Designing a minibinder against a DUF4325 domain-containing protein

Our target was a DUF4325 domain-containing protein from Fusobacteriia, possibly just one domain of it. The site spanned two helices and the strand between them, mixing hydrophobic side chains, polar groups and lysines.

The target sequence: MHIIVKNFLELGRDVLYSNIKRNFEKGKKLVLDFRGIDEIDEEFLGETLGRVIEEHNFQAISTQINFINVNNDIKKSIKKLI

The starting binder, 66 residues long: SFRDRLRRIFRRVRDEARSNPGNARAILESLKDELVRLLRQDLSEEEREIVEEILREVYREMIEFV

This is the structural model for those sequences.
């Protein structure tokens, strides 16, 4: 499942959270694509991806969730959730 | 100790990945897969906690190479 994060910045954090959670719980491999994002609100990321990470076994997280098009600032923000 | 052995393995793998960035994802993913397999064994609570700790470090390192 390919999730373009930028498409959810206006739709809201609850929509992104539900999309990640639903696809993750179906056992799908997820690619979170940060194209077009130079920096992201850490609270937004924490309430979406961060919630999914906290709610599930990390073994499954590490197997199913991958990232693309992340700059150094986004990498730093994601690593804070791990 | 078990913790010390796993940390030495992680450090060696991390240094290899950093020296070979074109293959870093594959190198780190190999260790990730080994740790995932280990978590499927009948580990003590302490051993499981240690393996999960190292798994987080490997995943965090993999993010550097995306």
């Amino acid at each position: 499942m390919h999730i373009i994060v930028k498409n959810f910045l206006e739709l809201g954090r609850d929509v992104l959270y539900s999309n990640i959670k639903r696809n993750f719980e179906k056992g799908k491999k997820l690619v979170l694509d940060f194209r077009g994002i130079d920096e992201i609100d850490e609270e937004f990321l924490g309430e979406t991806l961060g919630r999914v990470i906290e709610e599930h076994n990390f073994q499954a997280i590490s197997t199913q969730i991958n990232f693309i098009n992340v700059n150094n600032d986004i990498k730093k923000s994601i690593k804070k959730l791990i | 100790s078990f913790r010390d052995r796993l940390r030495r393995i992680f450090r060696r793998v991390r240094d290899e990945a950093r020296s070979n960035p074109g293959n870093a994802r594959a190198i780190l993913e190999s260790l990730k897969d080994e740790l995932v397999r280990l978590l499927r064994q009948d580990l003590s609570e302490e051993e499981r906690e240690i393996v999960e700790e190292i798994l987080r470090e490997v995943y965090r390192e993999m993010i550097e190479f995306v």

At the outset, the binder's second helix lay against target Q59 and S62, while its third ran across target F58, F67 and I82 toward K75 and K79. Each mutant was made from the best design so far, which I'll call the working design. Every structure and binding outcome here came from computer prediction, and none was measured.

Mutant 1. We began with R25G+R40I+I63V, which was predicted to bind far more loosely than the start and was dropped. On the third helix, binder I63 had rested against target F67, K75 and K79, whereas the two second-helix arginines only grazed the target. No reliable pose emerged, and the three edits could not be disentangled.

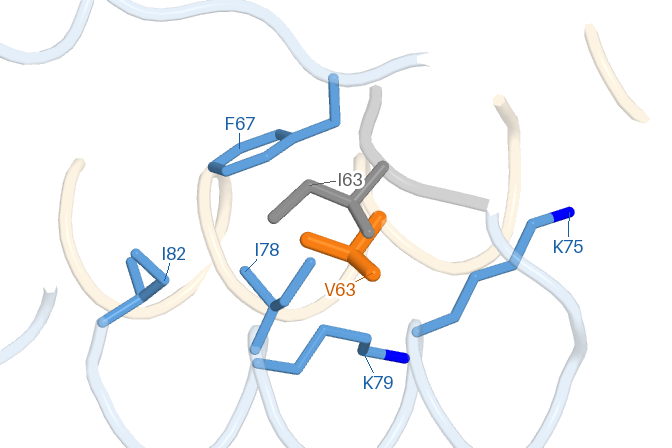
Binder I63V, overlaid on the earlier pose near target F67, K75 and K79, with the old side chain gray, the new one orange and target residues blue. These views use one predicted model apiece and draw its polar contacts as dashes; the text follows the consensus of the predictions, so the two can differ.

Mutant 2. Judged against the working design, M62Q made essentially no difference to predicted binding and was not kept. Neither methionine nor glutamine at this third-helix position held a lasting contact with the target, which probably explained the indifference.

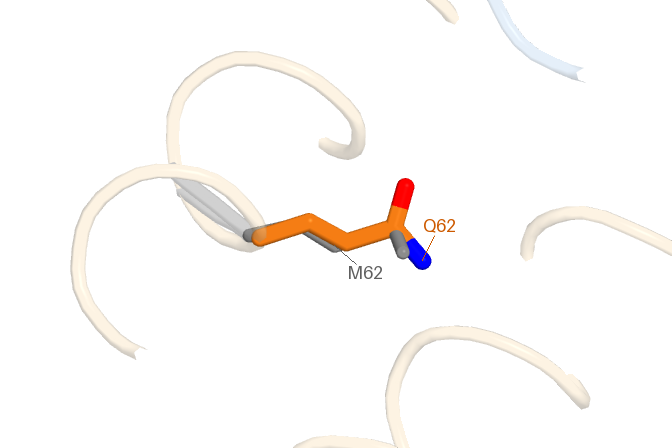
Binder M62Q, with no target residue near enough to draw.

Mutant 3. In our computational screen, L39M+E52D+V66S was predicted to strengthen binding, and it became the working design. Binder M39 lay against target Q59, as the leucine had, and D52 now brushed target F58. At the binder's tail, S66 settled against target F67, giving up the valine's contact with V70 and backbone hydrogen bond to K75. A small polar residue may have suited the chain end, but no single edit could claim the gain.

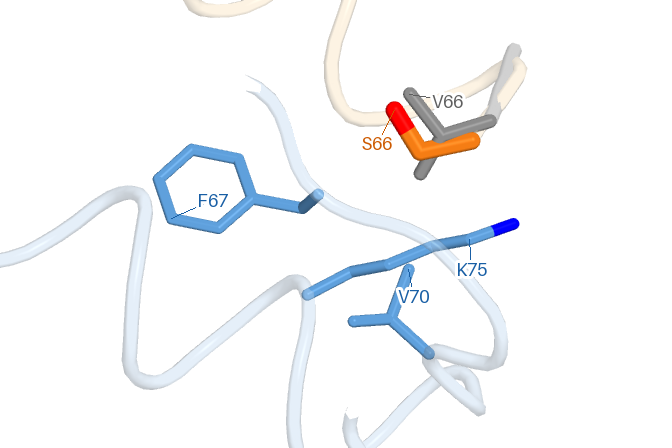
Binder V66S beside target F67, V70 and K75.

Mutant 4. As for K32T+R56W, it was modelled as binding far more loosely and was discarded. Binder K32 had leaned on target S62, and R56 on target F58 and I82. Threonine shortened one side chain, and tryptophan made the other bulky and rigid. Either might have spoiled the fit, but the mutant could not be placed with confidence.

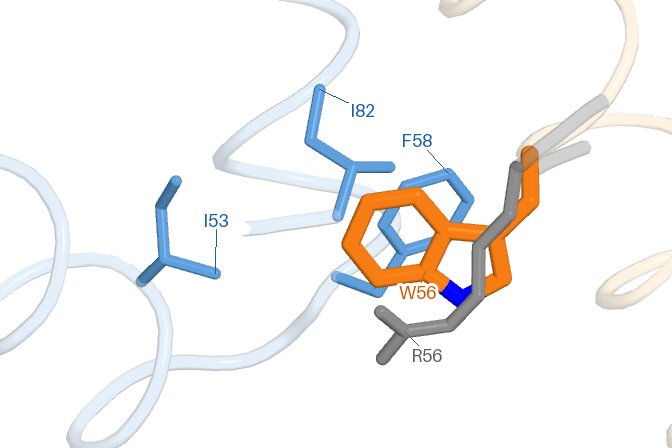
Binder R56W with target I53, F58 and I82.

Mutant 5. Compared with the working design, R48F diminished predicted binding and was left behind. The arginine, early in the binder's third helix, had made no steady contact. Phenylalanine only skimmed target Q59, while binder S66 lost its contact with target F67. The ring apparently found little hydrophobic surface to cover.

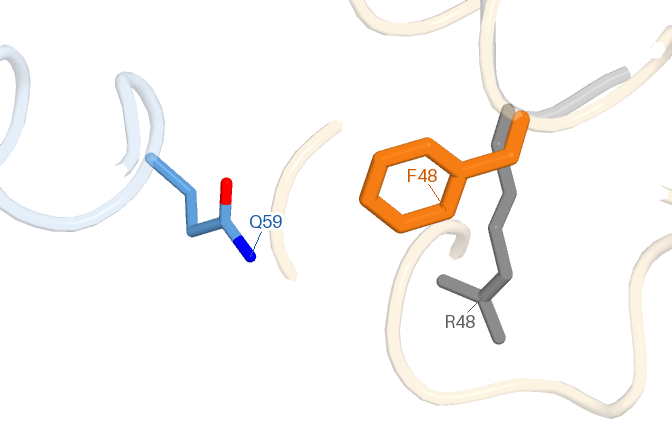
Binder R48F near target Q59.

Mutant 6. V36G+Y59V+S66Y was predicted to weaken binding, so the working design stood. Binder Y59 had touched target F58, S62, F67 and I82 and hydrogen-bonded to the I65 backbone; valine kept only F58. Binder G36 barely reached the target, and K32, M39 and L55 each lost packing. Binder Y66 retained target F67 and added a backbone hydrogen bond to K75. Shrinking the central tyrosine seemed a likely cause, though glycine could also have loosened the second helix.

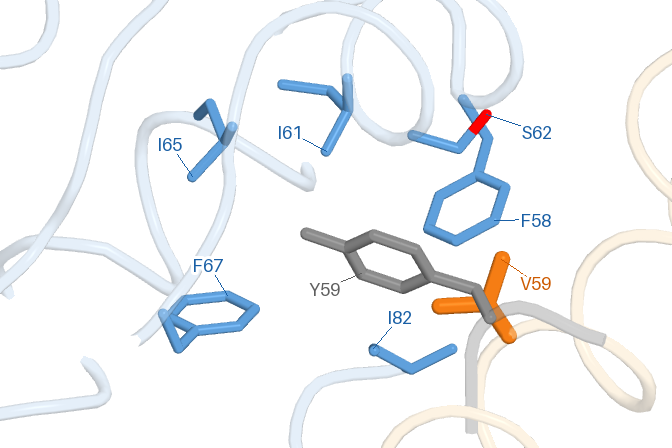
Binder Y59V among target F58, S62, I65, F67 and I82.

Mutant 7. With M62H, the binder was expected to hold the target more loosely, and the edit was not adopted. Histidine brushed target N66, where methionine had made no stable contact. So small a change in contacts did not explain the loss.

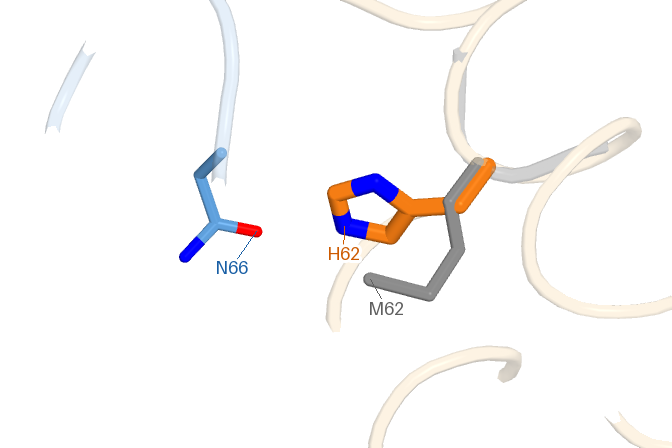
Binder M62H next to target N66.

Mutant 8. Judged against the working design, R56D+R60M+E64K greatly diminished computed binding and was rejected. Binder R56 had covered target F58 and I82, while R60 lay on target K79 and I82 and hydrogen-bonded to the latter's backbone. Binder E64 had made a salt bridge to target K79 and a backbone hydrogen bond to K75. All of this vanished, and the pose changed. The two charge reversals plausibly contributed, one of them putting a lysine opposite the target's lysines.

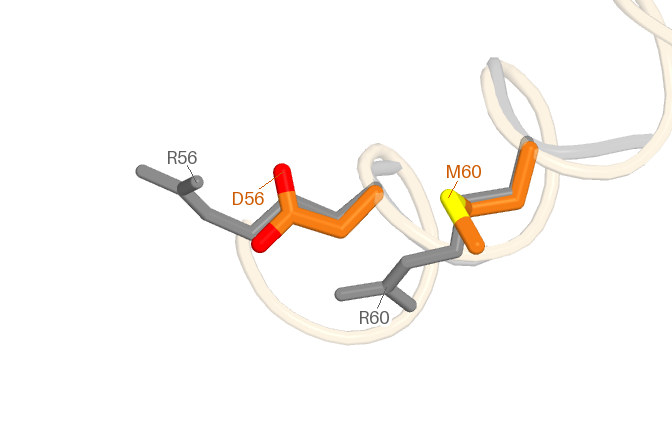
Binder R56D+R60M, with the old binder overlaid on the new pose and no target residue near enough to draw.

Mutant 9. In our screen, K32I was predicted to strengthen binding, and it was carried forward. Isoleucine sat against target S62 just as lysine had, and binder E64 gained packing against target K79. My reading was that a compact, uncharged side chain fitted here without the cost of partly burying a charge.

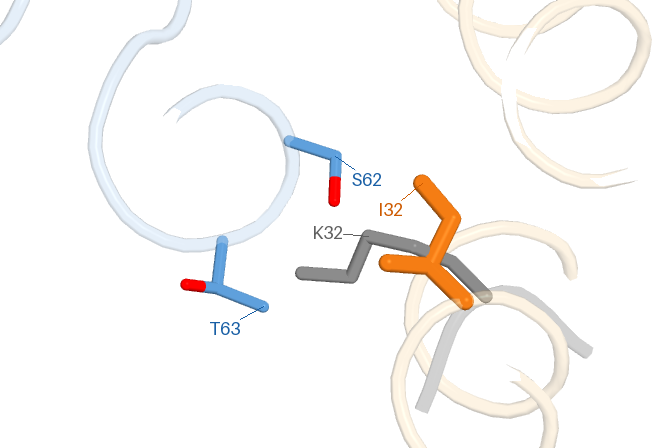
Binder K32I against target S62 and T63.

Mutant 10. Next came I32Q+M39H+L55Q, which was modelled as binding far more loosely and set aside. New hydrogen bonds joined binder Q32 to the target S62 backbone, H39 to target Q59, and R25 to target N66. But binder L55 had nestled against target F58, Q59 and S62, and glutamine only skimmed the first two. The added polar bonds apparently could not repay the lost hydrophobic packing.

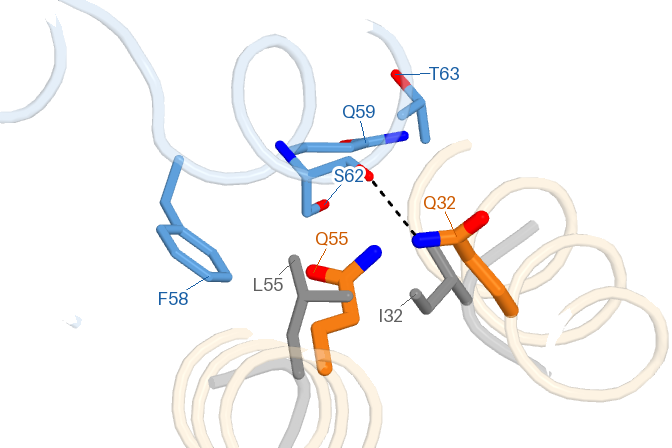
Binder I32Q+L55Q with target F58, Q59, S62 and T63.

Mutant 11. Relative to the working design, Y59K+S66M sharply reduced predicted binding and went no further. Binder K59 still met target F58 and S62, and hydrogen-bonded to N66 and the backbones of S62 and I65. Yet it lost target F67 and I82, and binder M66 made only glancing contacts where serine had rested on F67. Again, hydrogen bonds seemed a poor substitute for covering hydrophobic surface.

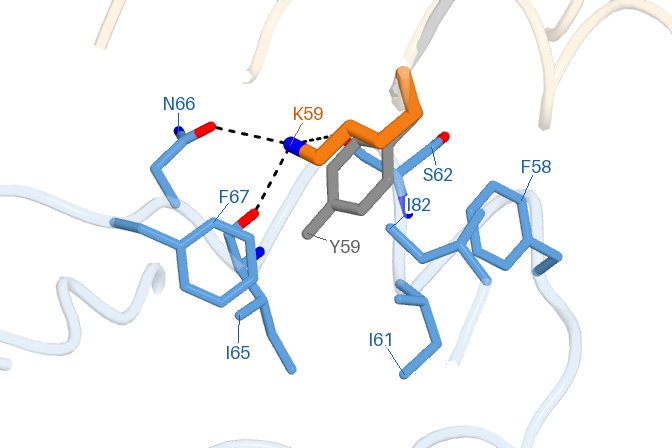
Binder Y59K among target F58, S62, I65, N66, F67 and I82.

Mutant 12. M39Q+D52M+Y59L was predicted to weaken binding greatly and was dropped. Binder M39 had lain on target Q59, D52 had grazed target F58, and Y59 had spanned the middle of the site. Leucine offered neither the tyrosine's ring nor its hydroxyl, but with three edits and no dependable pose, it remained only a suspect.

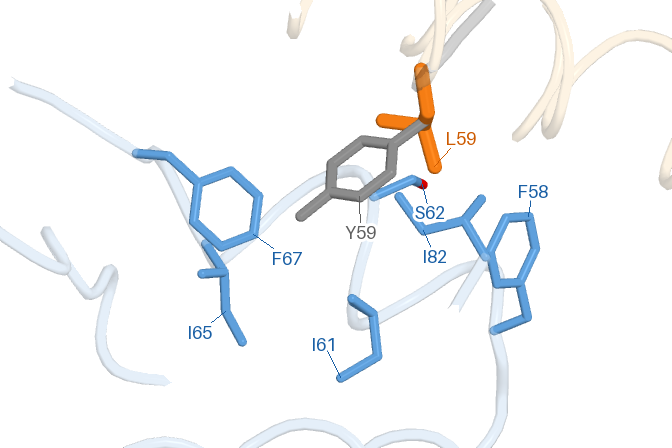
Binder Y59L with target F58, S62, I65, F67 and I82.

Mutant 13. Turning to R56S+R60L, we saw much looser predicted binding, and the working design stayed. The two binder arginines had together covered target F58, K79 and I82; without them, no convincing pose was found. The shorter replacements probably lacked the reach, and leucine's side chain could not hydrogen-bond to the target I82 backbone.

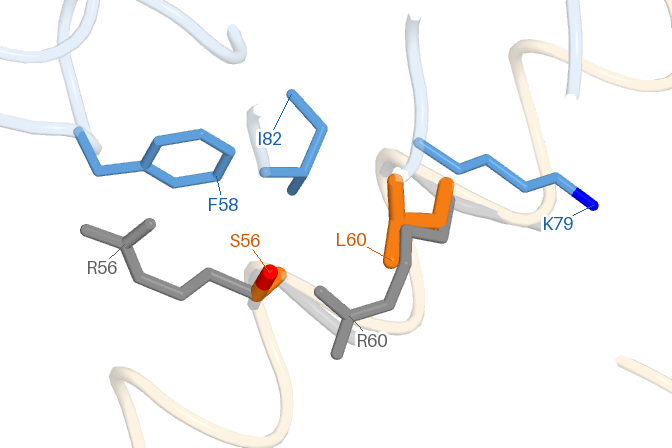
Binder R56S+R60L, overlaid on the earlier pose beside target F58, K79 and I82.

Mutant 14. Judged against the working design, R56Q+I63L gave far weaker computed binding and was not retained. Binder R56 had contacted target F58 and I82, and I63 had fitted among target F67, K75 and K79. Glutamine removed charge and length, while leucine merely moved a branch, yet the complex had no trustworthy arrangement. Either edit, or both, could have been responsible.

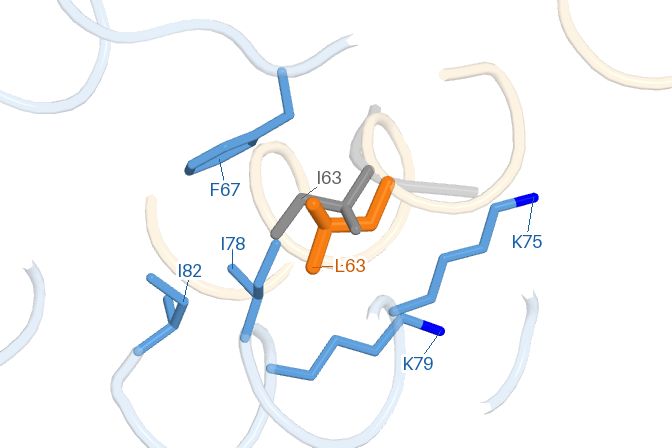
Binder I63L, overlaid on the earlier pose near target F67, K75 and K79.

Mutant 15. In our screen, R25I+M62Q was predicted to strengthen binding, and both edits entered the working design. Binder Q62 hydrogen-bonded to target N66, which methionine had only brushed. Binder I25 made no steady contact, surrendering the arginine's hydrogen bond to the target F67 backbone, and E64 lost its packing on target K79. The amide pairing may have helped, but recall that M62Q alone had been neutral. The gain might therefore have depended on R25I or on the edits adopted in between.

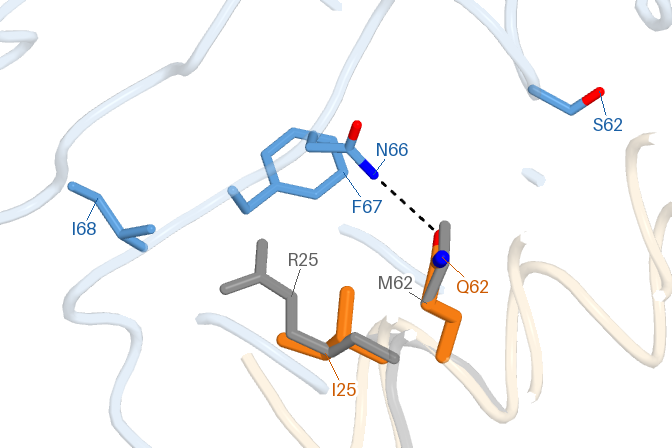
Binder R25I+M62Q with target S62, N66, F67 and I68.

Mutant 16. With I32K+I63V+E64N, predicted binding was far looser, and the edits were discarded. Binder K32 added a hydrogen bond to the target S62 backbone, V63 reached target I78, and Y59 reached target I61. However, binder N64 offered target K79 only a hydrogen bond in place of a salt bridge, L55 left target S62, and Q62 lost its bond to target N66. Removing the charge pair and reversing the earlier gain at binder position 32 plausibly outweighed the new contacts.

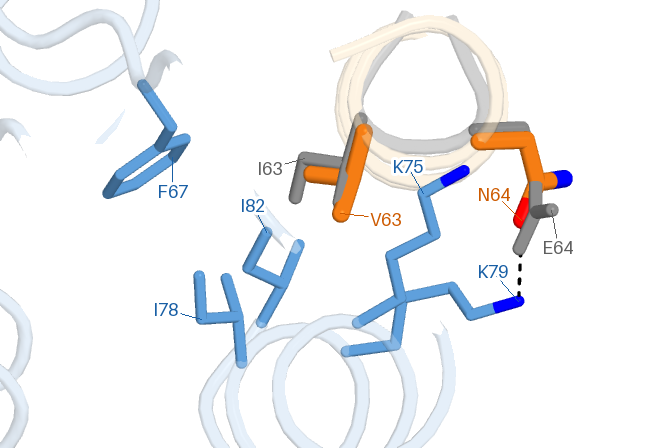
Binder I63V+E64N beside target F67, K75, I78 and K79.

The best design overall was mutant 15, carrying R25I+K32I+L39M+E52D+M62Q+V66S. It was predicted to bind far better than the start, with a confidently modelled interface that also included a salt bridge from binder E29 to target K29.

Its sequence: SFRDRLRRIFRRVRDEARSNPGNAIAILESLIDELVRLMRQDLSEEEREIVDEILREVYREQIEFS

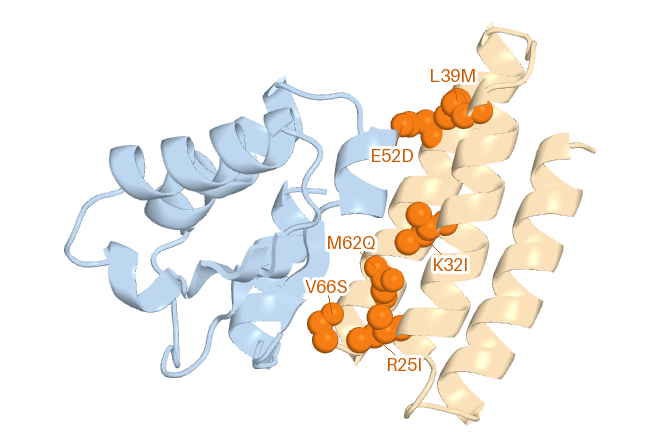
The whole final complex, with the target pale blue, the binder pale orange and side chains that differ from the start as orange spheres.

So what did this target want? The predictions favored an interface carried by the binder's third helix. That meant tyrosine at 59 to span target F58, F67 and I82 and bond to the I65 backbone, with hydrophobic L55 and I63 on either side. It also meant long arginines at 56 and 60 around target I82, and an acidic residue at 64 facing target K79. These positions were only ever edited in combinations, so their individual roles remained inferences.

Around that core, the predictions favored nonpolar binder residues at 32, 36 and 39 against target S62 and Q59, with the clearest evidence for isoleucine at 32. Glutamine at binder 62 and serine at 66 suited the edge, in company with their partner edits. The predictions argued against phenylalanine at binder 48, histidine at 62, shortening or reversing the charged residues at 56, 60 and 64, and trading hydrophobic packing for extra hydrogen bonds.